Side-chain changes in a minibinder against HutD

The surface this binder covers on HutD, a protein from Alphaproteobacteria, combines loops rich in glycine and proline with strands bearing charged side chains. The binder, 73 residues long, meets it with three helices and an N-terminal loop. All structures and binding effects here are computed; none is measured.

Target sequence: MITRLDPATYRRTPWKNGGGITTDIAEHDDLWRFGRTPIVAGGPFSDYAGFDRLQVLVAGRGLVLETPEGEIDVRTPFQPVRFAGETRIVSRLEAGPVEVVNLIGRRTAVTLDLVVLFGGQQQWLDAGTHIVYCPLEAATVETGKDCHQLATDHGLRIAAGHSTMLTCRDGRVIVASIV

Starting binder: PPPSLRQITSEEELEEAFREIREAAREYYAGEPDTEENRRELERDLREIDDNFELLREYLRNGGSLADYFNQQ

Predicted complex (target, then binder):
Amino acid sequence: MITRLDPATYRRTPWKNGGGITTDIAEHDDLWRFGRTPIVAGGPFSDYAGFDRLQVLVAGRGLVLETPEGEIDVRTPFQPVRFAGETRIVSRLEAGPVEVVNLIGRRTAVTLDLVVLFGGQQQWLDAGTHIVYCPLEAATVETGKDCHQLATDHGLRIAAGHSTMLTCRDGRVIVASIV
Amino acid sequence: PPPSLRQITSEEELEEAFREIREAAREYYAGEPDTEENRRELERDLREIDDNFELLREYLRNGGSLADYFNQQ
């Protein structure tokens, strides 16, 4: 089943600890959330013990996540990174404000994936929940026999009962999978 | 309120967005122990927030759009 995601319906949620307000695009109870947020100053991330996180840079010149185990490089746009929610992180902006998309989910309940599809690319979507989000220029995607044109910040919420193919025909989309 | 910074088109909208961000930073540290280190961290964060506000405001004043600023075509 496919539901359209419209920016007019997104919620704004203050960060639990530090420096911003997230736009919540899609979520399900306390199990997972998918959102976009500006980061305008470096600083610590919230502790999300028991959750996994994926993050992708969608605007700006990049950031670095400093951890006790080393740095996680988020300078390349549209290249997701993954880290445990309990990881101690202090972010540092490379050069000015950025915007990121986050997928966060409870490790004991869901398995997360986050990929970016550009025009001409395809992704098999297993049974589960998928968010197809248009982060910049308008995009066209196909799933099954349906074609969807997505304006900036629009998306699809797909409840898949079985494996299906998602094709990005034009533009780019972020695809979050929660299984 | 707009869902992202790139959709802001006026200084007034930018000021409102950054006001909210400054308030969130202050709220975060209000829940932390009141130590000299935490006070310095808040001050450092607020300075960076203000510097980045000015960077984007100057971009708007020079006739740019924040959509273009954030889009790396």
């Amino acid at each position: 089943m496919i539901t359209r995601l419209d920016p007019a319906t997104y919620r704004r949620t203050p960060w639990k600890n530090g420096g911003g307000i997230t736009t919540d695009i899609a979520e399900h109870d306390d199990l997972w959330r998918f959102g976009r947020t500006p980061i305008v100053a470096g600083g610590p991330f919230s502790d999300y013990a028991g959750f996994d996180r994926l993050q992708v840079l969608v605007a700006g010149r990049g950031l670095v996540l400093e951890t006790p185990e080393g740095e996680i490089d988020v300078r390349t746009p549209f290249q997701p990174v993954r880290f445990a929610g309990e990881t101690r992180i202090v972010s540092r902006l490379e050069a000015g404000p950025v915007e990121v998309v986050n997928l966060i989910g409870r490790r004991t309940a869901v398995t997360l994936d986050l990929v970016v599809l550009f025009g001409g690319q395809q992704q098999w979507l297993d049974a589960g929940t998928h968010i197809v989000y248009c982060p910049l220029e308008a995009a066209t995607v196909e799933t099954g026999k349906d074609c969807h044109q997505l304006a900036t910040d629009h998306g699809l919420r797909i409840a898949a009962g079985h494996s299906t193919m998602l094709t990005c025909r034009d533009g780019r989309v972020i695809v979050a999978s929660i299984v | 309120p707009p869902p992202s910074l790139r959709q802001i088109t006026s200084e007034e909208e930018l000021e409102e967005a950054f006001r909210e961000i400054r308030e969130a930073a202050r709220e975060y540290y209000a829940g932390e122990p009141d130590t000299e280190e935490n006070r310095r961290e808040l001050e450092r964060d607020l300075r960076e927030i203000d510097d980045n506000f000015e960077l984007l405001r100057e971009y708007l004043r020079n006739g740019g759009s924040l959509a273009d600023y954030f889009n790396q075509q």

Every change is in the binder. Each mutant is made from and compared with the parent, the best design so far, which stays the same unless a change is said to be kept.

1. Q: Is p.Tyr28Gln with p.Asn52Val likely to hurt the interaction? A: Yes, the predicted loss is large. In the parent, Tyr28 hydrogen-bonds to target Asn17 and rests against target Gly18 and Pro44, while Asn52 bonds to the backbone of target Val40. Glutamine lacks the ring and valine the amide, so either could be responsible. The mutant cannot be placed reliably on the target.

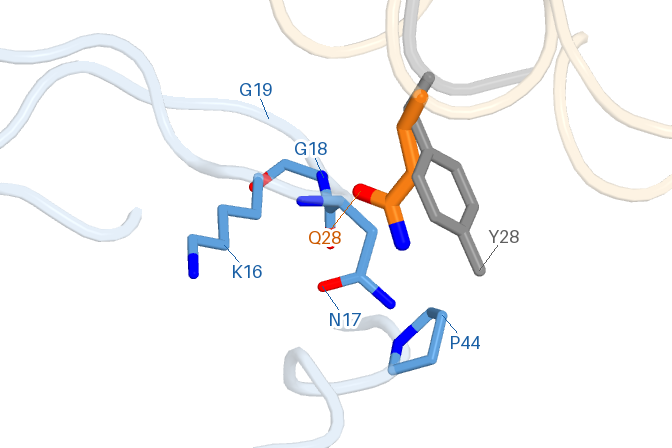
The p.Tyr28Gln change, overlaid on the parent's pose, with the old side chain gray, the new one orange, and target residues including Asn17, Gly18 and Pro44 blue. In every panel, a dashed line is a polar contact in that particular model; the text goes by what most predictions agree on, which may be fewer bonds.

2. Q: Does p.Pro3Leu with p.Asn52Leu improve, impair or maintain binding? A: It is predicted to impair it severely. The parent's Pro3 lies against target Thr23 and Asp153; the mutant's contacts are uncertain. Both mutants lacking Asn52 fare badly, suggesting that its hydrogen bond matters, though neither isolates it.

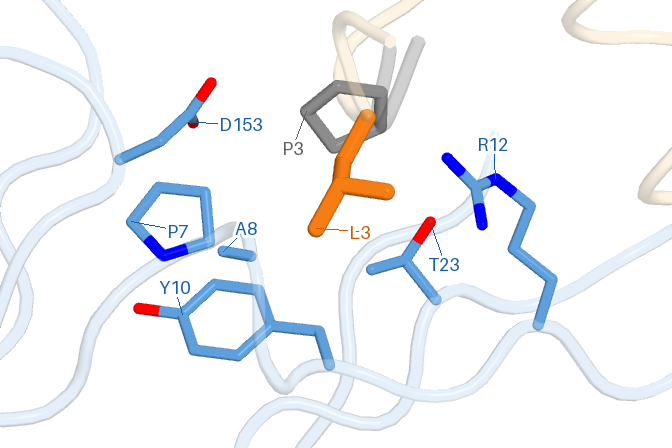
The p.Pro3Leu change with target Arg12, Thr23 and Asp153.

3. Q: Are p.Ser4His and p.Glu48Ile tolerated without loss of affinity? A: No, predicted affinity falls. Binder Ser4 only grazes the target, but Glu48 contacts target Ala41 and hydrogen-bonds to the Gly42 backbone. Isoleucine's side chain cannot make that bond, a plausible cost, although there is no dependable model of this complex.

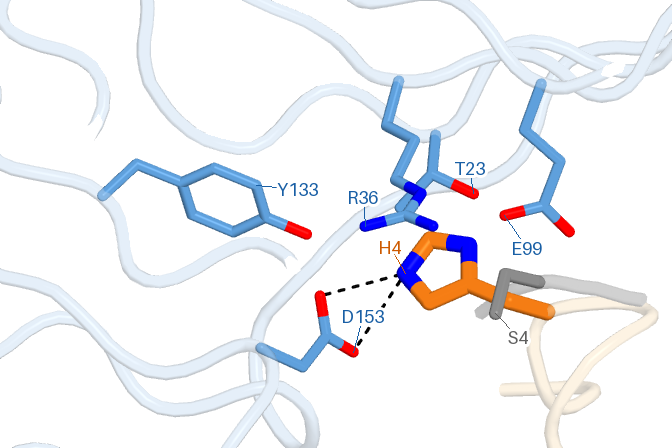
The p.Ser4His change with target Arg36, Glu99 and Asp153.

4. Q: Is p.Glu20Gln with p.Ile21Val harmful or helpful? A: Neither, by prediction. Gln20 gives up the salt bridge to target Arg12, while Val21 keeps isoleucine's contacts with target Gly19 and Val40. Binder Leu5 also loses its backbone hydrogen bond to target Glu99, so neither polar link appears essential.

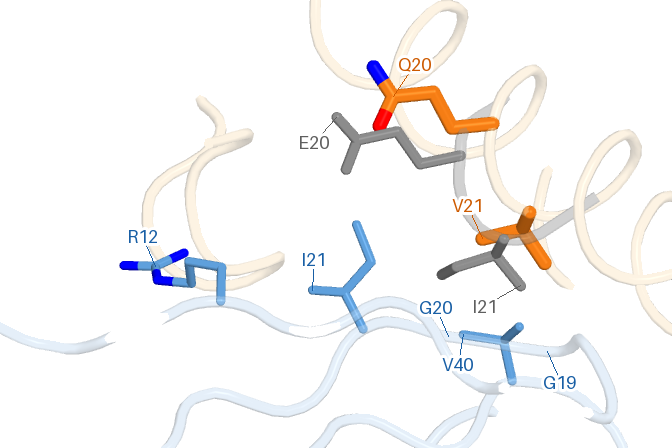
The p.Ile21Val and p.Glu20Gln changes with target Arg12, Gly19 and Val40.

5. Q: Do p.Arg6Asn and p.Ala24Arg make a weaker binder? A: Yes, it is modelled as weaker, with uncertain placement. In the parent, Arg6 touches target Leu136 but sits near the like-charged target Arg36. Binder Ala24 skims target Gly19 and Gly20, where arginine may be too bulky.

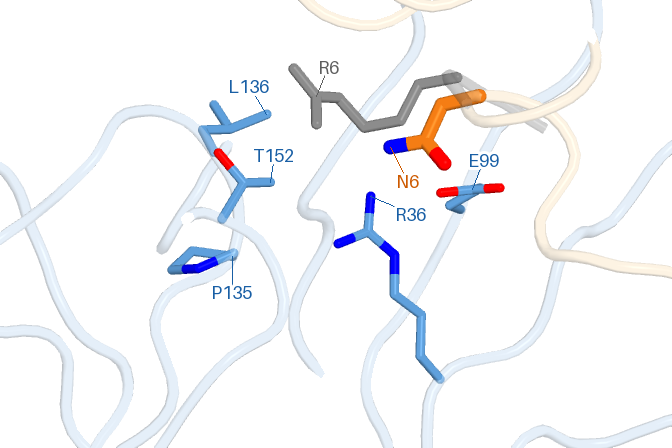
The p.Arg6Asn change with target Arg36 and Leu136.

6. Q: Is p.Ala67Arg likely to hurt the interaction? A: Yes, predicted binding declines. Ala67, in the binder's third helix, has no consistent target contact, and the mutant has no trustworthy bound position. The contacts do not explain this result.

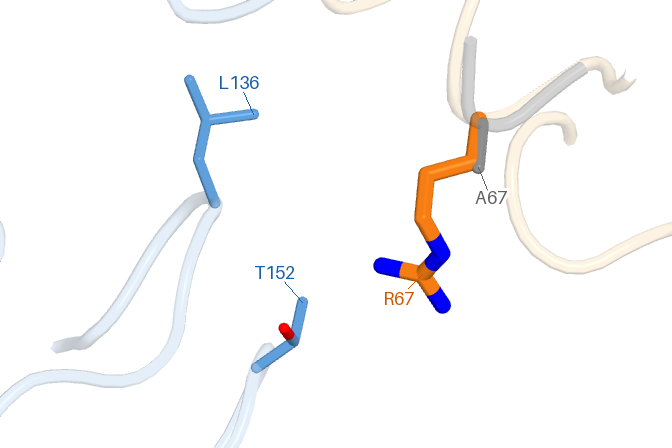
The p.Ala67Arg change with target Leu136 and Thr152.

7. Q: Does p.Pro1Met with p.Arg6Ala improve, impair or maintain binding? A: It is expected to maintain it. Met1 loses proline's contact with target Arg12. Ala6 sheds both the packing against target Leu136 and the charge beside target Arg36, while binder Tyr69 gains contact with target Arg61. Gains and losses may cancel.

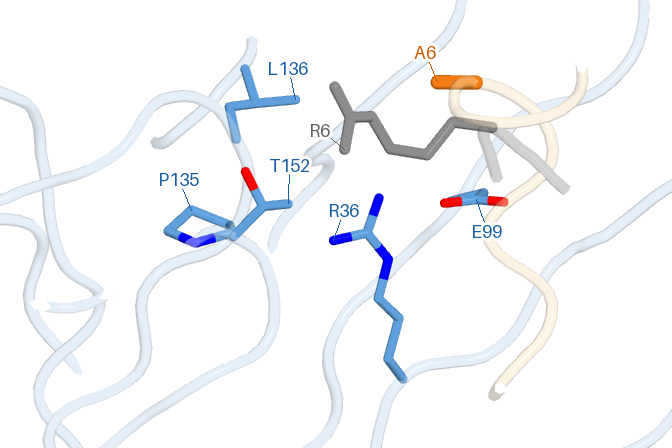
The p.Arg6Ala change with target Arg36, Glu99 and Leu136.

8. Q: Are p.Ala24Lys and p.Leu55Met tolerated without loss of affinity? A: No, computed affinity drops. The parent's Ala24 brushes target Gly19 and Gly20, and its Leu55 brushes target Pro97; the new contacts are unresolved. A long, positive side chain at binder position 24 again accompanies a loss, but again with another change present.

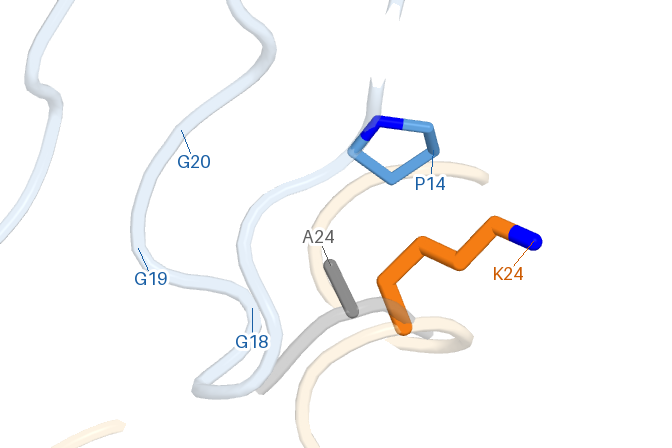
The p.Ala24Lys change with target Gly18, Gly19 and Gly20.

9. Q: Is p.Arg6Lys with p.Tyr69Ser harmful or helpful? A: Very harmful, according to the prediction. Lysine retains the positive charge that the parent holds near target Arg36, and serine removes a ring lightly touching target Ala95 and Pro97. That ring may matter more than its contacts suggest, but without a reliable complex the cause stays open.

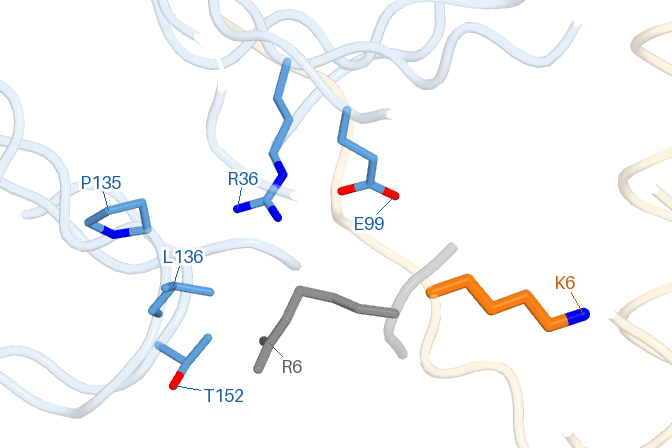
The p.Arg6Lys change, overlaid on the parent's pose, with target Arg36 and Leu136.

10. Q: Do p.Gln7Ile and p.Tyr28Ile make a weaker binder? A: Yes, weaker binding is predicted. Isoleucine side chains can replace neither the hydrogen bond from Gln7 to target Asp153 nor that from Tyr28 to target Asn17. Losing these, or the flat ring, may explain the decline, though the mutant's placement is unclear.

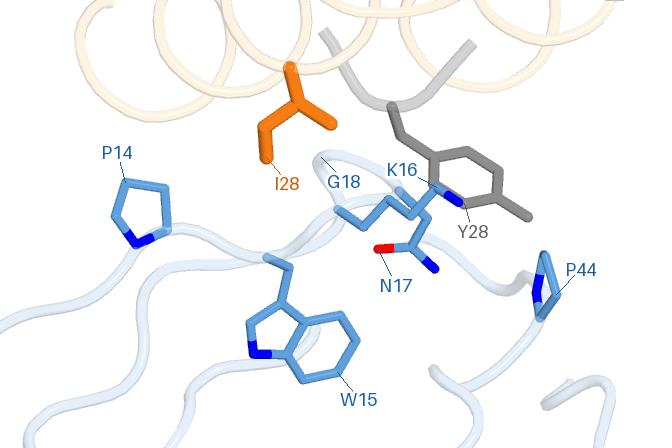
The p.Tyr28Ile change with target Asn17, Gly18 and Pro44.

11. Q: Is p.Phe70Leu likely to hurt the interaction? A: No, predicted binding stays about the same. Phe70, in the binder's third helix, covers target Ala59, Gly60, Pro97 and Val98. Leucine keeps the Pro97 contact and makes a backbone hydrogen bond with Gly60, so a smaller hydrophobic residue seems adequate. Elsewhere, binder Asn71 reaches target Leu136, while the hydrogen bond to target Glu99 and the salt bridge to target Arg12 disappear.

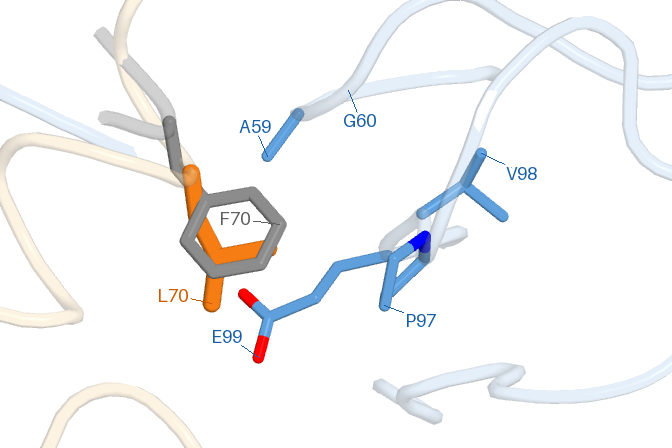
The p.Phe70Leu change with target Ala59, Gly60, Pro97 and Val98.

12. Q: Does p.Ile21Phe improve, impair or maintain binding? A: It is predicted to improve it. From the binder's first helix, isoleucine contacts target Gly19 and Val40, whereas phenylalanine contacts target Pro38 and Val40. The larger ring probably covers this nonpolar patch more fully. The change is kept, making a new parent.

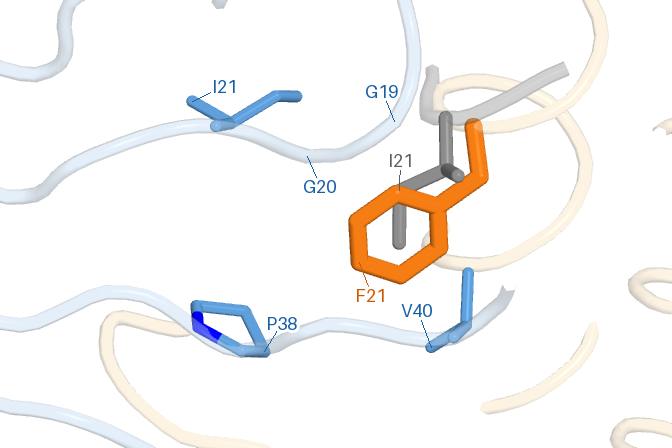
The p.Ile21Phe change with target Gly19, Pro38 and Val40.

13. Q: Is p.Pro3Ser tolerated without loss of affinity? A: Yes, with modelled affinity essentially unchanged. In this parent Pro3 only skims target Thr23. Serine settles against it and hydrogen-bonds to target Asp153, while binder Ser4 bonds to target Arg36. The new bonds may merely repay the cost of displacing water and loosening the loop.

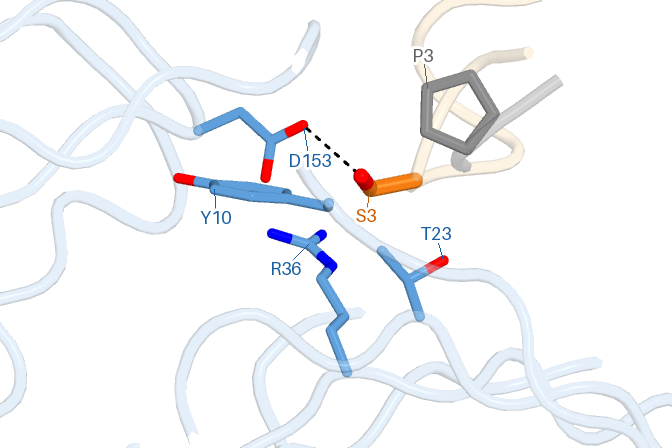
The p.Pro3Ser change with target Thr23, Arg36 and Asp153.

14. Q: Is p.Ser4Thr with p.Arg6Leu harmful or helpful? A: Helpful, by prediction. Thr4 presses against target Arg36 and Asp153, where serine makes little contact. Leu6 meets target Leu136 and removes the positive charge near target Arg36. Binder Leu5 and Gln7 also gain packing against target Glu99 and Thr152, respectively. A snugger loop with less repulsion is a plausible reason, though neither change can take sole credit. Both are kept.

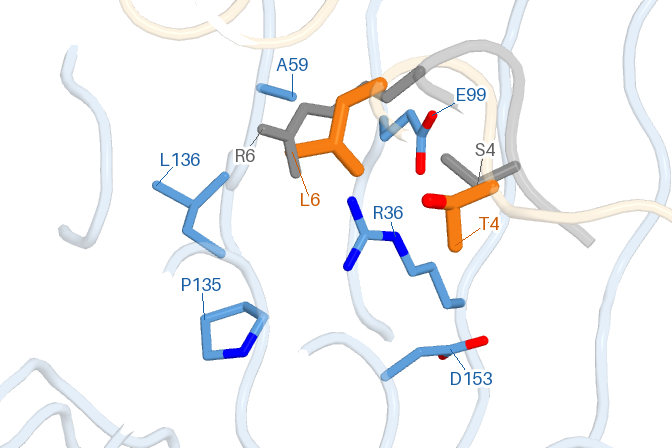
The p.Arg6Leu and p.Ser4Thr changes with target Arg36, Leu136 and Asp153.

15. Q: Do p.Ala25Leu and p.Tyr69Arg make a weaker binder? A: Yes, it is predicted to be much weaker. Binder position 25 hardly reaches target Gly18 before or after, but Arg69 puts a positive charge beside target Arg61, making repulsion the likelier cause. Binder Pro2 also loses contact with target Arg12, and new contacts with target Val40, Ala59 and Gly60 do not compensate.

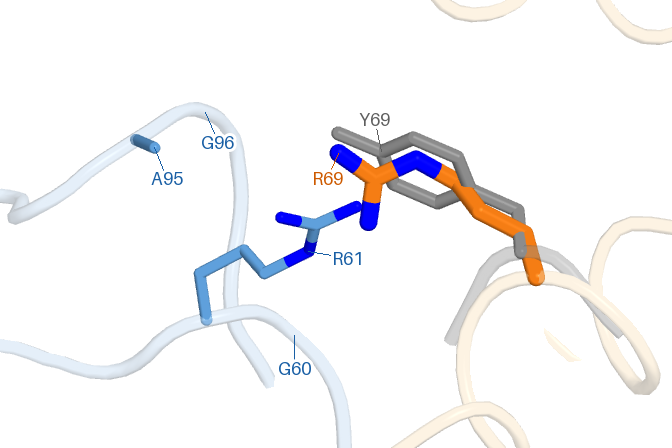
The p.Tyr69Arg change with target Arg61, Ala95 and Gly96.

16. Q: Is p.Asp45Arg with p.Tyr69Trp likely to hurt the interaction? A: No, it is predicted to help. Where tyrosine makes only glancing contact, Trp69 lies against target Arg61, Gly96 and Pro97; a broad aromatic ring generally suits arginine, exposed backbone and proline. Position 45, in the binder's second helix, remains marginal, but its neighbor Arg44 gains a hydrogen bond to the backbone of target Gly42. Either change may contribute, and both are kept.

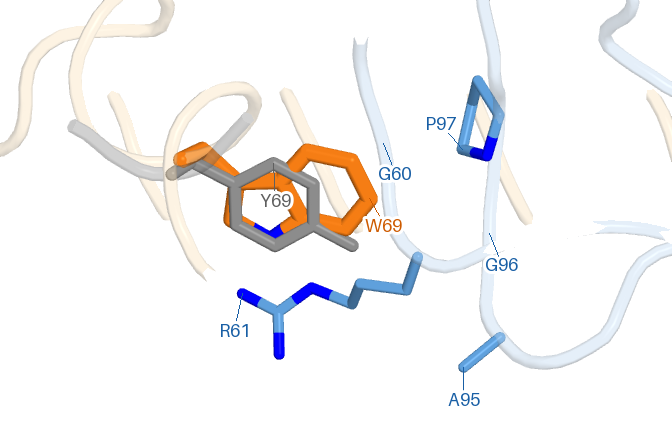
The p.Tyr69Trp change with target Arg61, Gly96 and Pro97.

17. Q: Does p.Thr4Ser with p.Leu6Tyr improve, impair or maintain binding? A: It is expected to maintain it. Ser4 loses threonine's packing against target Arg36 and Asp153, and binder Leu5 loses its packing against target Glu99. Tyr6 keeps target Leu136 and adds Thr152, perhaps offsetting those losses. The parent stands.

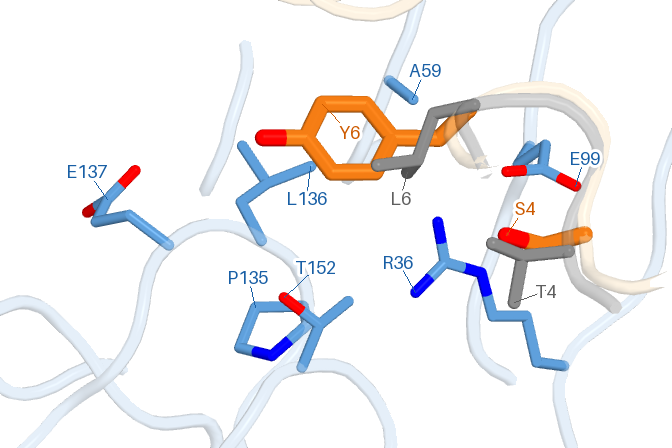
The p.Leu6Tyr and p.Thr4Ser changes with target Arg36, Leu136 and Thr152.

The best design carries p.Ser4Thr, p.Arg6Leu, p.Ile21Phe, p.Asp45Arg and p.Tyr69Trp. Its predicted binding is far better than the starting binder's, and its interface is modelled with confidence.

Final binder: PPPTLLQITSEEELEEAFREFREAAREYYAGEPDTEENRRELERRLREIDDNFELLREYLRNGGSLADWFNQQ

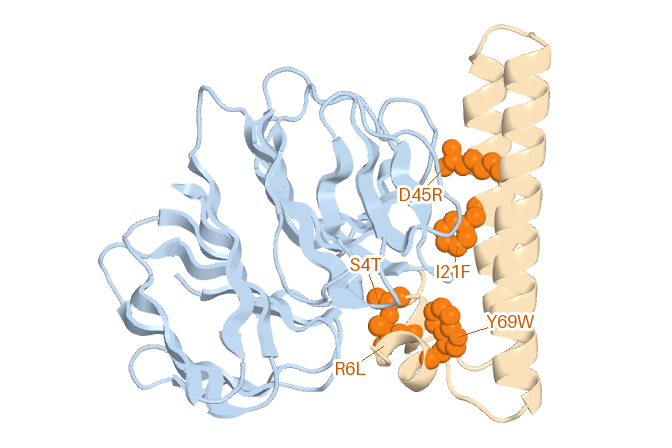
The whole final complex, with the target pale blue, the binder pale orange, and side chains that differ from the start as orange spheres.

Against this target, the predictions favor aromatic rings over the nonpolar patches: binder Phe21 on target Pro38 and Val40, the only improvement traced to a single change, and probably binder Trp69 beside target Arg61 and Pro97. Binder position 70 accepts phenylalanine or leucine. In the N-terminal loop, they favor leucine or tyrosine at position 6, facing target Leu136, paired respectively with threonine or serine at position 4.

They also favor retaining binder Tyr28 against the loop around target Asn17, and binder Glu48 and Asn52 as hydrogen-bond partners for the target's backbone, although that evidence comes from paired changes. They disfavor positive charge near target Arg36 or Arg61, long positive side chains at binder position 24, arginine at 67 and possibly a small residue at 69. Extra hydrogen bonds from the N-terminal loop bring no clear predicted gain.